# Nanobody variants against a phosphopantetheinyl transferase superfamily protein

The target was a 4'-phosphopantetheinyl transferase superfamily protein from Undibacterium; the sequence shown may be a single domain of it.

Target sequence: MCIDNQRGMVPTLFVNGRQIHVSISHASGVSCAALSLDTKIGVDLVDLNEISAEDDLLQTAKLFLSPSIATSLAHSNRHEFRFNFGVEWAKREASLKCLGLPIIEWTQNDPCLPNDMIVEFMSIGSRYVLAQARLHV

Starting nanobody sequence: QVQLQESGGGLVQAGGSLRLSCAASGTDYTFDTMGWYRQAPGKERELVAGIKILGRTNYADSVKSRFTISRDNAKNTVYLQMNSLKPEDTAVYYCAAEVEALDGVTYWGQGTQVTVSS

Structure prediction before any mutation:
């Protein structure tokens, strides 16, 4: 088993010469990895404590998330905003990582749109949200 | 190719203020973390302030309450407002930007001189 984790490149894993898809994400105090034998995969871990309570993140949502998601977040009540934003952010980053892309602004030609992706999320305690994206096989 | 261009450095009297800017170009993506480091002659480069894309900040103890970092994600630009400047703030200030999705690649600017006279 070897891992080729070069700077500026998507990490790759080989077992018996066979490439296995891998995605890694780090947040303060927690790290995760996802492995897939047959499809590209992206994972993103969001620490909800990194989401500033004083910052209006609606402008950030308008830049990086779809218009429908940004509108939905604008209607979130104050008690749910941090969590809802964290979920959508984690999903966005996981989807981009699945395609080997860094953070880019959302546009009508978004690279995630033409792909048939399965995107799921879960909570880890009350502090973290983990999202995973993979291509439909 | 990613380029970080600092501006706003210069000569200022103690107690004065400067605002540094760093604009990223050569890319259609943005950065998980942007920040400022400084290096005075004969000293190691040290972190001054950092800001994550979702707004969380951190500061060196020596600049807390005097310096404020901010970023404009639409312009891919980070700012450092430096107030109540002291002679010991004299250094070359470097912009840094990090992309987590590309396994933590860090880009650096060429630096801008800040000189604080007494």
């Amino acid at each position: 088993m070897c891992i080729d984790n070069q700077r500026g490149m998507v990490p790759t894993l080989f077992v018996n010469g066979r490439q296995i898809h891998v995605s890694i994400s780090h947040a303060s105090g927690v790290s995760c990895a996802a492995l897939s034998l047959d499809t590209k995969i992206g994972v993103d871990l969001v620490d909800l404590n990194e989401i500033s309570a004083e910052d209006d993140l609606l402008q950030t949502a308008k830049l990086f998330l779809s218009p429908s998601i940004a509108t939905s977040l604008a209607h979130s009540n104050r008690h749910e905003f941090r969590f809802n934003f964290g979920v959508e952010w984690a999903k966005r980053e996981a989807s981009l990582k699945c395609l080997g892309l860094p953070i880019i602004e959302w546009t009508q030609n978004d690279p995630c749109l033409p792909n048939d992706m399965i995107v799921e999320f879960m909570s880890i305690g009350s502090r973290y949200v983990l999202a995973q994206a993979r291509l439909h096989v | 190719q990613v380029q970080l261009q600092e501006s706003g450095g210069g000569l200022v009297q103690a107690g004065g203020s400067l605002r540094l800017s760093c604009a990223a170009s050569g890319t259609d993506y943005t950065f998980d973390t942007m920040g400022w480091y400084r290096q005075a002659p004969g000293k190691e480069r040290e972190l001054v302030a950092g800001i994550k894309i979702l707004g969380r900040t951190n500061y060196a103890d020596s600049v807390k309450s005097r310096f404020t970092i901010s970023r404009d994600n639409a312009k891919n630009t980070v700012y450092l407002q430096m107030n109540s400047l002291k002679p010991e703030d004299t250094a070359v200030y470097y912009c840094a930007a990090e992309v987590e999705a590309l396994d933590g690649v860090t880009y650096w600017g060429q630096g801008t001189q800040v000189t604080v006279s007494s």

Every structure and every binding outcome below was computed; none was measured.

**Trial 1.** Residues are numbered sequentially along each chain. The first variant carried Y29I and T30I, both in CDR1 of the binder. In the parent, here the starting nanobody, Tyr29 packed against the target's Pro102. Thr30 lay against the target's Phe64 and Ile103 and shared a backbone-to-backbone hydrogen bond with Ile103. Once Y29I and T30I were introduced, the interaction between this binder and the target was predicted to weaken greatly, so the parent stayed as it was. The model gave no trustworthy placement for the variant, and no new contacts could be read. Isoleucine lacks the aromatic ring that Tyr29 had offered Pro102, which may have mattered, but the two replacements were not separated.

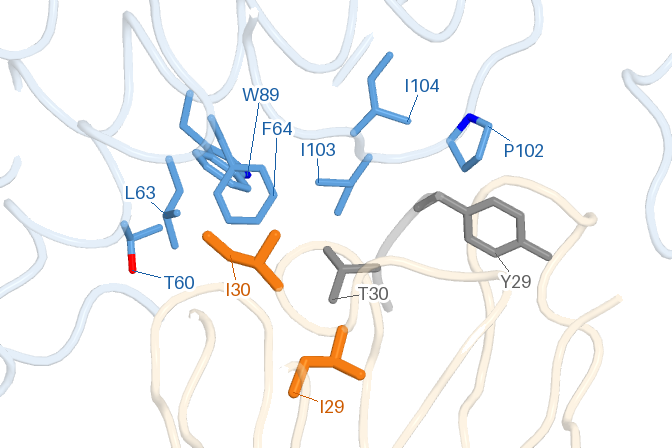
Close-up of Y29I and T30I laid onto the earlier design's pose, with old side chains gray, new ones orange, and target residues including Phe64, Pro102 and Ile103 blue. Dashes in these pictures mark polar contacts in a single prediction; only those that persist from model to model count as bonds in the text.

**Trial 2.** The next variant paired I53M in CDR2 with D103Y in CDR3. Ile53 had packed against the target's Phe64, Trp89 and Ile103, while Asp103 had hydrogen-bonded to the target's Asn5. Following I53M and D103Y, this binder was predicted to bind the target more weakly, and neither replacement was kept. Met53 still touched the same three target residues, and Tyr103 now lay against Met9, Val10 and Pro11 of the target. Leu54 gained backbone hydrogen bonds to the target's Ser52, but Thr30 no longer packed on Ile103. These contacts did not clearly explain the loss, nor show which replacement caused it.

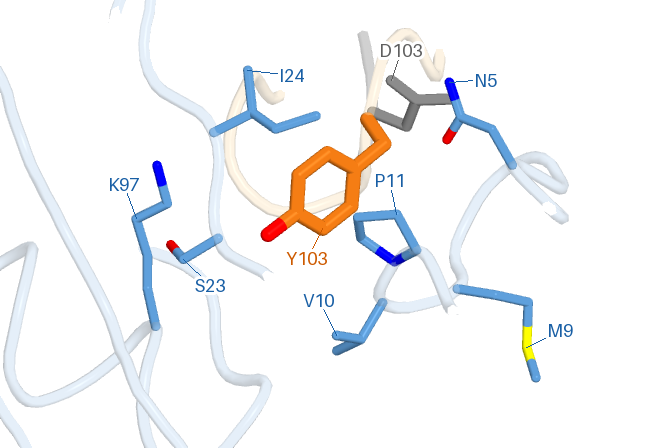
Close-up of D103Y, with the target's Asn5, Met9, Val10 and Pro11 among the residues drawn.

**Trial 3.** V105I was tried alone, late in CDR3, where Val105 had packed against the target's Arg7. Grafting V105I onto the parent was predicted to leave its grip on the target about the same, and the parent was retained. Ile105 packed on Arg7 just as valine had. The two side chains are both nonpolar and close in size, which probably accounts for the small effect.

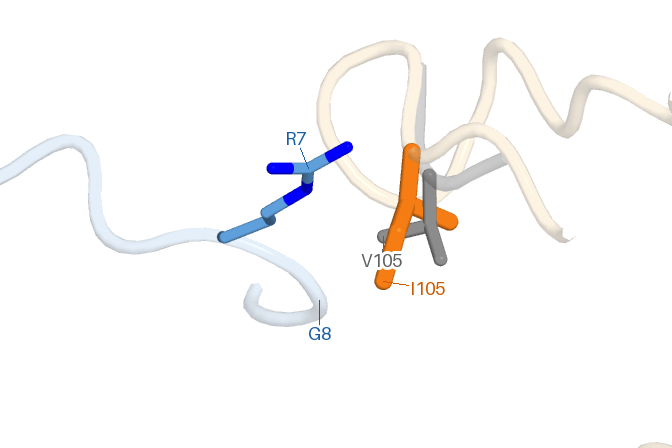
Close-up of V105I, with the target's Arg7 and Gly8 drawn.

**Trial 4.** This variant combined Y29A in CDR1 with L102K in CDR3. Tyr29 had packed on the target's Pro102. The binder's own residue 102, a leucine, had packed on the target's Gly8 and shared a backbone-to-backbone hydrogen bond with it. What Y29A and L102K produced, where the target is concerned, was weaker predicted binding, and the parent stood. Ala29 still touched Pro102, but Lys102 left Gly8 and lay against His26 of the target. Thr30 and Ile53 both lost their packing on Ile103, while Leu54 gained a backbone-to-backbone hydrogen bond with Ser52. A charged lysine is a poor substitute for a greasy leucine, which may explain part of the loss, though Y29A could have contributed.

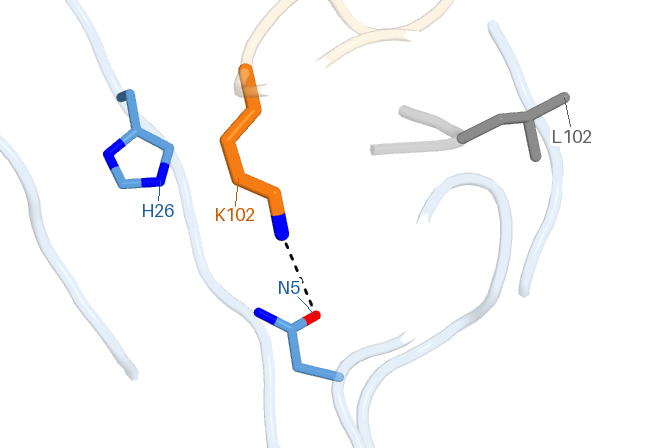
Close-up of L102K, with the old binder laid onto the new pose and the target's Asn5 and His26 drawn.

**Trial 5.** D32E in CDR1 was joined to L54V in CDR2. Asp32 had sat close to the target's Glu93, which carries the same negative charge, and Leu54 had packed against the target's Phe85 and Trp89. The variant with D32E and L54V was predicted to leave this binder less able to bind the target, and the parent was kept. Glu32 remained near Glu93, so the clash of like charges was not relieved. Val54 kept both of its aromatic neighbors. Elsewhere, Thr30 lost its packing on Ile103 and Lys52 its packing on Glu50. Those lost contacts may have contributed, but the trial did not show which replacement was responsible.

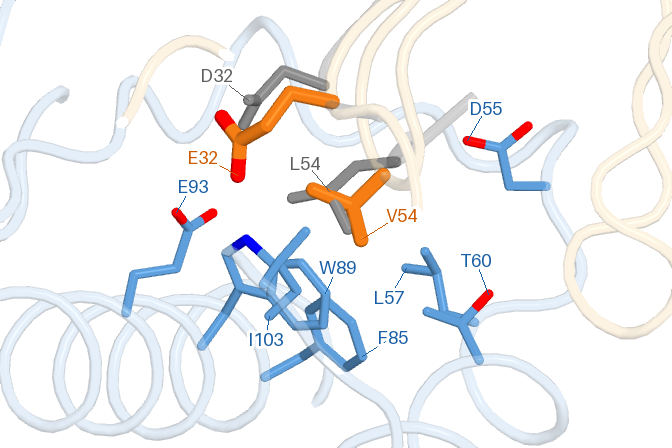
Close-up of D32E and L54V, with the target's Phe85, Trp89 and Glu93 among the residues drawn.

**Trial 6.** Two CDR2 residues were replaced together, I53L and R56L. Ile53 had packed on the target's Phe64, Trp89 and Ile103, and Arg56 on the target's Glu50. Once I53L and R56L were introduced, the interaction between this binder and the target was predicted to weaken, and neither went forward. Both leucines kept the contacts of the residues they replaced, and Leu54 gained a backbone-to-backbone hydrogen bond with Ser52. The contacts therefore did not explain the result. One possibility is that Leu56 offered the acidic Glu50 nothing polar.

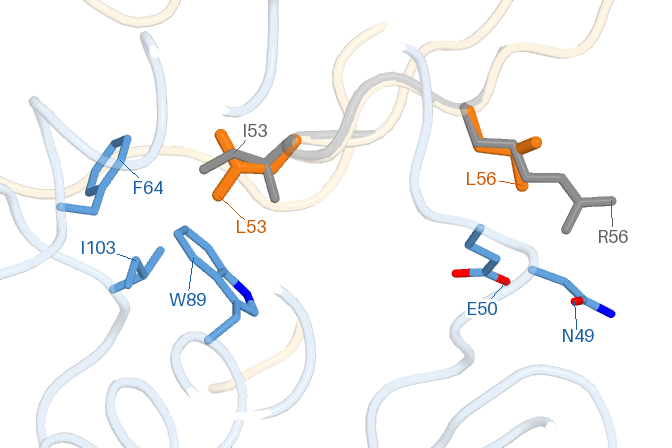
Close-up of I53L and R56L, with the target's Glu50, Phe64, Trp89 and Ile103 among the residues drawn.

**Trial 7.** D32S in CDR1 came with R56K in CDR2. Asp32 had sat near the like-charged Glu93 of the target, and Arg56 had packed on the target's Glu50. Following D32S and R56K, this binder was predicted to bind the target about as strongly as before, so the parent did not change. Ser32 made no steady contact with the target. Lys56 packed on Glu50 and also formed a salt bridge with it, while Thr30 lost its packing on Ile103. The new charge pairing and the lost packing may have offset each other.

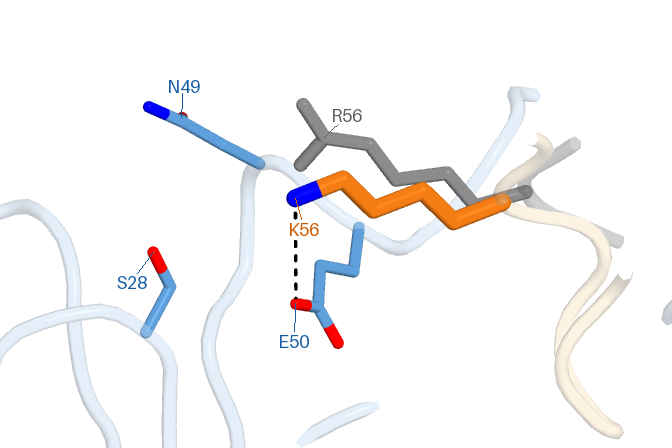
Close-up of R56K, with the target's Ser28, Asn49 and Glu50 drawn.

**Trial 8.** D103Y was then tried by itself in CDR3, where Asp103 had hydrogen-bonded to the target's Asn5. Grafting D103Y onto the parent was predicted to leave its grip on the target roughly unchanged, and the replacement was not adopted. Tyr103 packed on the target's Val10 and Pro11, and Leu54 gained a backbone-to-backbone hydrogen bond with Ser52. Aromatic packing had probably made up for the lost hydrogen bond. Since D103Y alone cost little, the weakening in trial 2 pointed toward I53M, or toward the pair acting together.

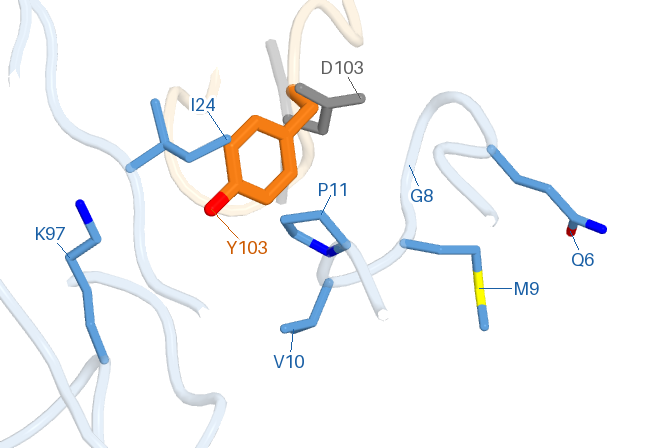
Close-up of D103Y, with the target's Met9, Val10 and Pro11 among the residues drawn.

**Trial 9.** V105P and T106P put two prolines side by side in CDR3. Val105 had packed on the target's Arg7, whereas Thr106 had made no steady contact. What V105P and T106P produced, where the target is concerned, was nearly unaltered predicted binding, and the parent remained in place. Pro105 still packed on Arg7, and the backbone of Pro106 hydrogen-bonded to it. Ala101 now touched the target's Lys97, Leu102 its Pro102, and Asp103 its Pro11, but the backbone hydrogen bond between Leu102 and Gly8 was gone. Gains and losses may have balanced.

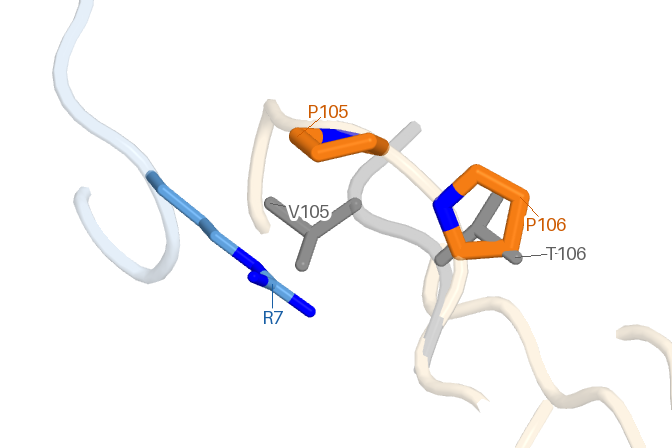
Close-up of V105P and T106P, with the old binder laid onto the new pose and the target's Arg7 drawn.

**Trial 10.** L102Y was a single replacement in CDR3. Leu102 had packed on the target's Gly8 and hydrogen-bonded to it backbone to backbone. The L102Y variant was predicted to leave this binder better able to bind the target, and it became the new parent. Tyr102 packed on the target's Pro102 as well as Gly8, although the backbone hydrogen bond to Gly8 was no longer seen. Leu54 gained backbone hydrogen bonds to Ser52. The larger, aromatic side chain probably helped by covering more of the nonpolar surface.

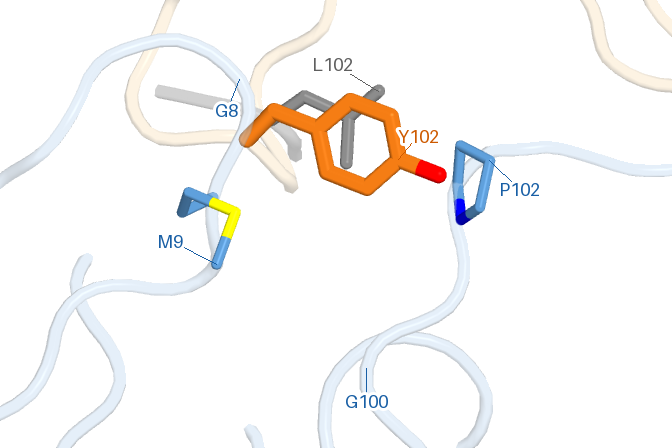
Close-up of L102Y, with the target's Gly8, Met9, Gly100 and Pro102 drawn.

**Trial 11.** With Tyr102 in place, T30S in CDR1 and R56N in CDR2 were introduced together. Thr30 had packed on the target's Phe64 and Ile103 and shared a backbone-to-backbone hydrogen bond with Ile103. Arg56 had packed on Glu50. Once T30S and R56N were introduced, the interaction between this binder and the target was predicted to strengthen, and both were carried forward. Ser30 and Asn56 repeated the contacts of their predecessors. The contacts gave no reason for the gain, and it could not be assigned to either replacement.

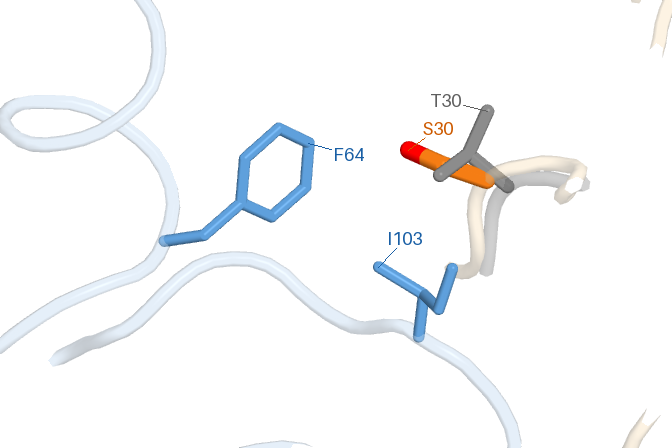
Close-up of T30S, with the target's Phe64 and Ile103 drawn.

**Trial 12.** D103I returned to CDR3 position 103, where Asp103 had hydrogen-bonded to the target's Asn5. Following D103I, this binder was predicted to bind the target about as strongly as before, and Asp103 was retained. Ile103 of the binder packed on the target's Asn5 and Pro11, and its backbone hydrogen-bonded to Asn5. Leu54 gained packing on Ile51, Val99 gained packing on Pro102, and Glu100 gained a hydrogen bond to Ser25. Against this, Lys52 lost its salt bridge with Glu50, and Ala101 its packing on Pro102. The mixture of gains and losses was consistent with little net change.

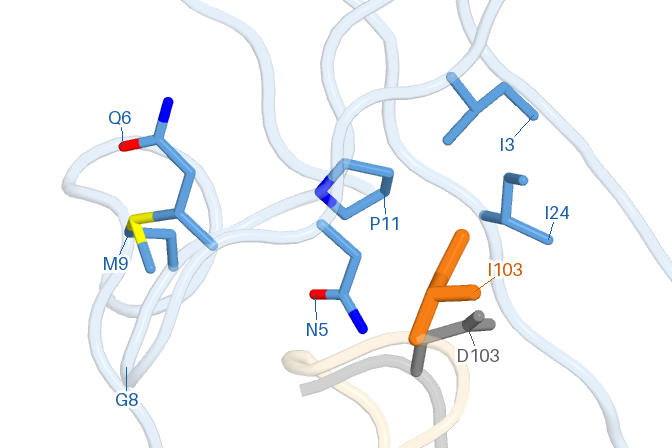
Close-up of D103I, with the target's Asn5, Met9 and Pro11 among the residues drawn.

**Trial 13.** L54V was tested alone in CDR2. Leu54 had packed on the target's Phe85 and Trp89, with backbone hydrogen bonds to Ser52. Grafting L54V onto the parent was predicted to leave its grip on the target much the same, and leucine stayed. Val54 kept every one of those contacts. Valine is smaller but still nonpolar, and that seemed to be enough. The result also made L54V a less likely cause of the loss in trial 5, although the parent had changed since then.

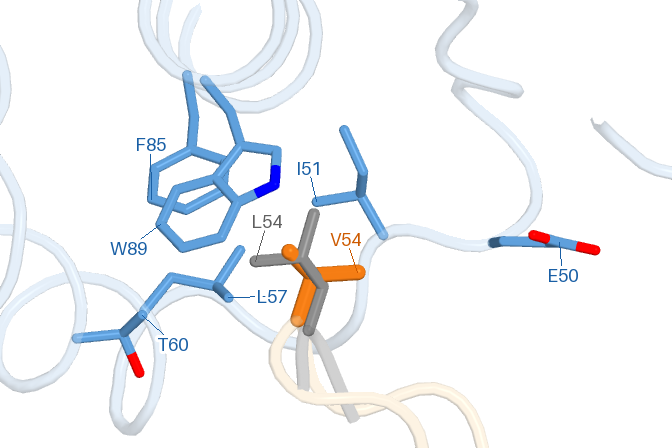
Close-up of L54V, with the target's Ile51, Phe85 and Trp89 among the residues drawn.

**Trial 14.** L54G in CDR2 was paired with V105F in CDR3. Leu54 had the same packing and backbone hydrogen bonds as in trial 13, while Val105 in this parent made only slight contact with the target's Gly8. What L54G and V105F produced, where the target is concerned, was far weaker predicted binding, and both were dropped. Gly54 kept only faint contact with Ser52 and Leu57, losing Phe85 and Trp89. Phe105 packed on Gly8, and Glu100 gained a hydrogen bond to Ser25 and a salt bridge with Lys97. Glycine has no side chain to fill the space beside the two aromatics, which was the likeliest cause, though V105F was not ruled out.

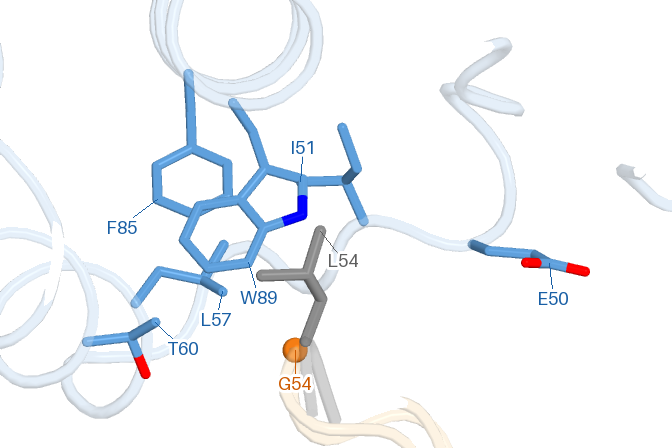
Close-up of L54G, with the target's Leu57, Phe85 and Trp89 among the residues drawn.

**Trial 15.** D32Y in CDR1 was combined with E100P in CDR3. Both original residues were acids close to acids of the target: Asp32 near Glu93, and Glu100 near Asp44 and Glu93. The variant with D32Y and E100P was predicted to leave this binder far less able to bind the target, and the parent was unchanged. Tyr32 packed on the target's Ile103 and Pro100 on its Pro102, but Ser30 lost its packing on Ile103 and Ala101 its packing on Pro102. Removing like charges had evidently not been enough to help. The contacts did not show which replacement did the damage.

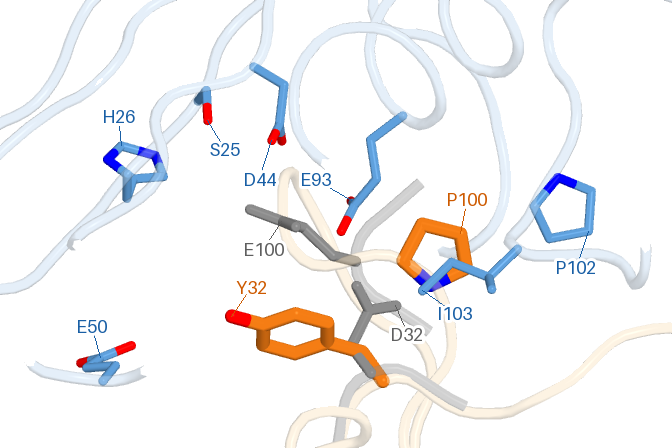
Close-up of D32Y and E100P, with the target's Asp44, Glu93, Pro102 and Ile103 among the residues drawn.

**Trial 16.** N56G in CDR2 was joined to Y102W in CDR3. Asn56 had packed on the target's Glu50. Tyr102 had packed on Gly8 and Pro102 and, in this parent, shared a backbone-to-backbone hydrogen bond with Gly8. Once N56G and Y102W were introduced, the interaction between this binder and the target was predicted to strengthen, and both were kept. Gly56 formed a backbone-to-backbone hydrogen bond with Glu50. Trp102 packed on Arg7, Gly8, Met9, Val10 and Pro102, and its side chain hydrogen-bonded to the backbone of Gly100. Leu54 gained packing on Ile51, Val99 gained packing on Pro102, and Glu100 gained a hydrogen bond to Ser25, while Asn73 lost its packing on Phe64 and Ala101 its packing on Pro102. The broad aromatic tryptophan probably contributed, but N56G may have helped too.

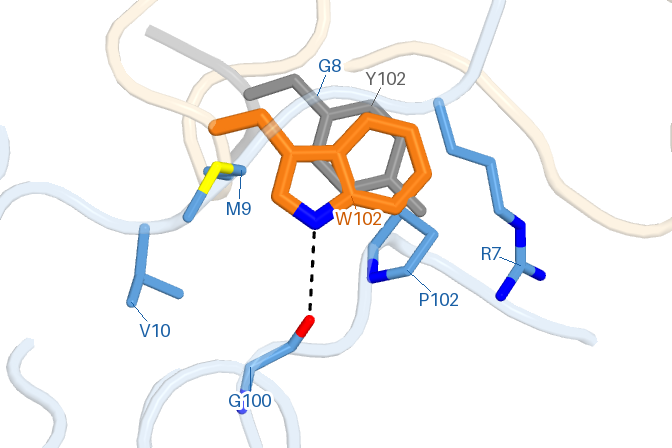
Close-up of Y102W, with the target's Arg7, Met9, Val10, Gly100 and Pro102 among the residues drawn.

The variant from trial 16 was the overall best. It differed from the starting nanobody by T30S, R56G and L102W, and was predicted to bind far more strongly.

Final nanobody sequence: QVQLQESGGGLVQAGGSLRLSCAASGTDYSFDTMGWYRQAPGKERELVAGIKILGGTNYADSVKSRFTISRDNAKNTVYLQMNSLKPEDTAVYYCAAEVEAWDGVTYWGQGTQVTVSS

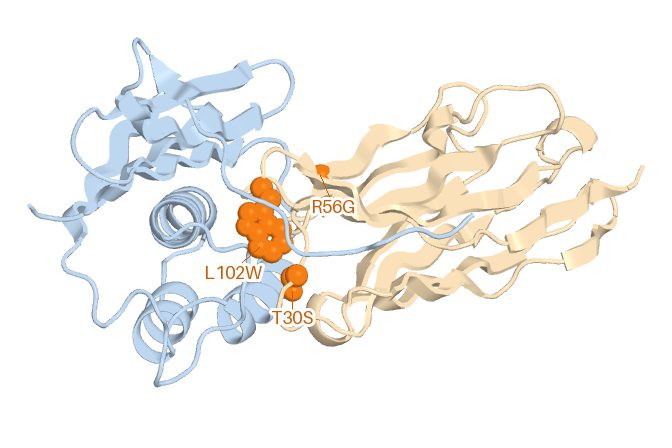
The whole final complex, with the target pale blue, the binder pale orange, and the side chains that differ from the start shown as orange spheres.

**What this target wants from a binder.** The predictions favored a large aromatic side chain at binder position 102, against the target's Gly8 and Pro102. Tyrosine improved on leucine by itself, and tryptophan came with a further gain alongside N56G. Lysine there appeared only in a weaker pair.

Position 54 called for a nonpolar side chain beside Phe85 and Trp89. Leucine and valine both served, whereas glycine was part of a large loss. Isoleucine at position 53 was best left alone, since methionine and leucine each appeared in weaker pairs despite keeping its contacts.

Next to Glu50, position 56 accepted lysine, asparagine or glycine, while leucine occurred in a weaker pair. At position 30, serine was carried forward and isoleucine belonged to a pair that lost heavily. Tyr29 was also worth keeping, as both pairs that replaced it weakened.

The acids at positions 32 and 100 needed care. Replacing both together was costly, even though each lay near acids of the target. In the final model Glu100 also formed a salt bridge with Lys97 and hydrogen bonds to Ser25 and His26, a plausible reason to keep it. Serine at 32 was tolerated alongside R56K.

Positions 103 and 105 were more forgiving: tyrosine or isoleucine at 103, and isoleucine at 105, changed little when tried alone. They looked like poor places to seek large gains. Overall, the predictions favored aromatic bulk at 102, nonpolar side chains at 53 and 54, and a polar or very small residue at 56.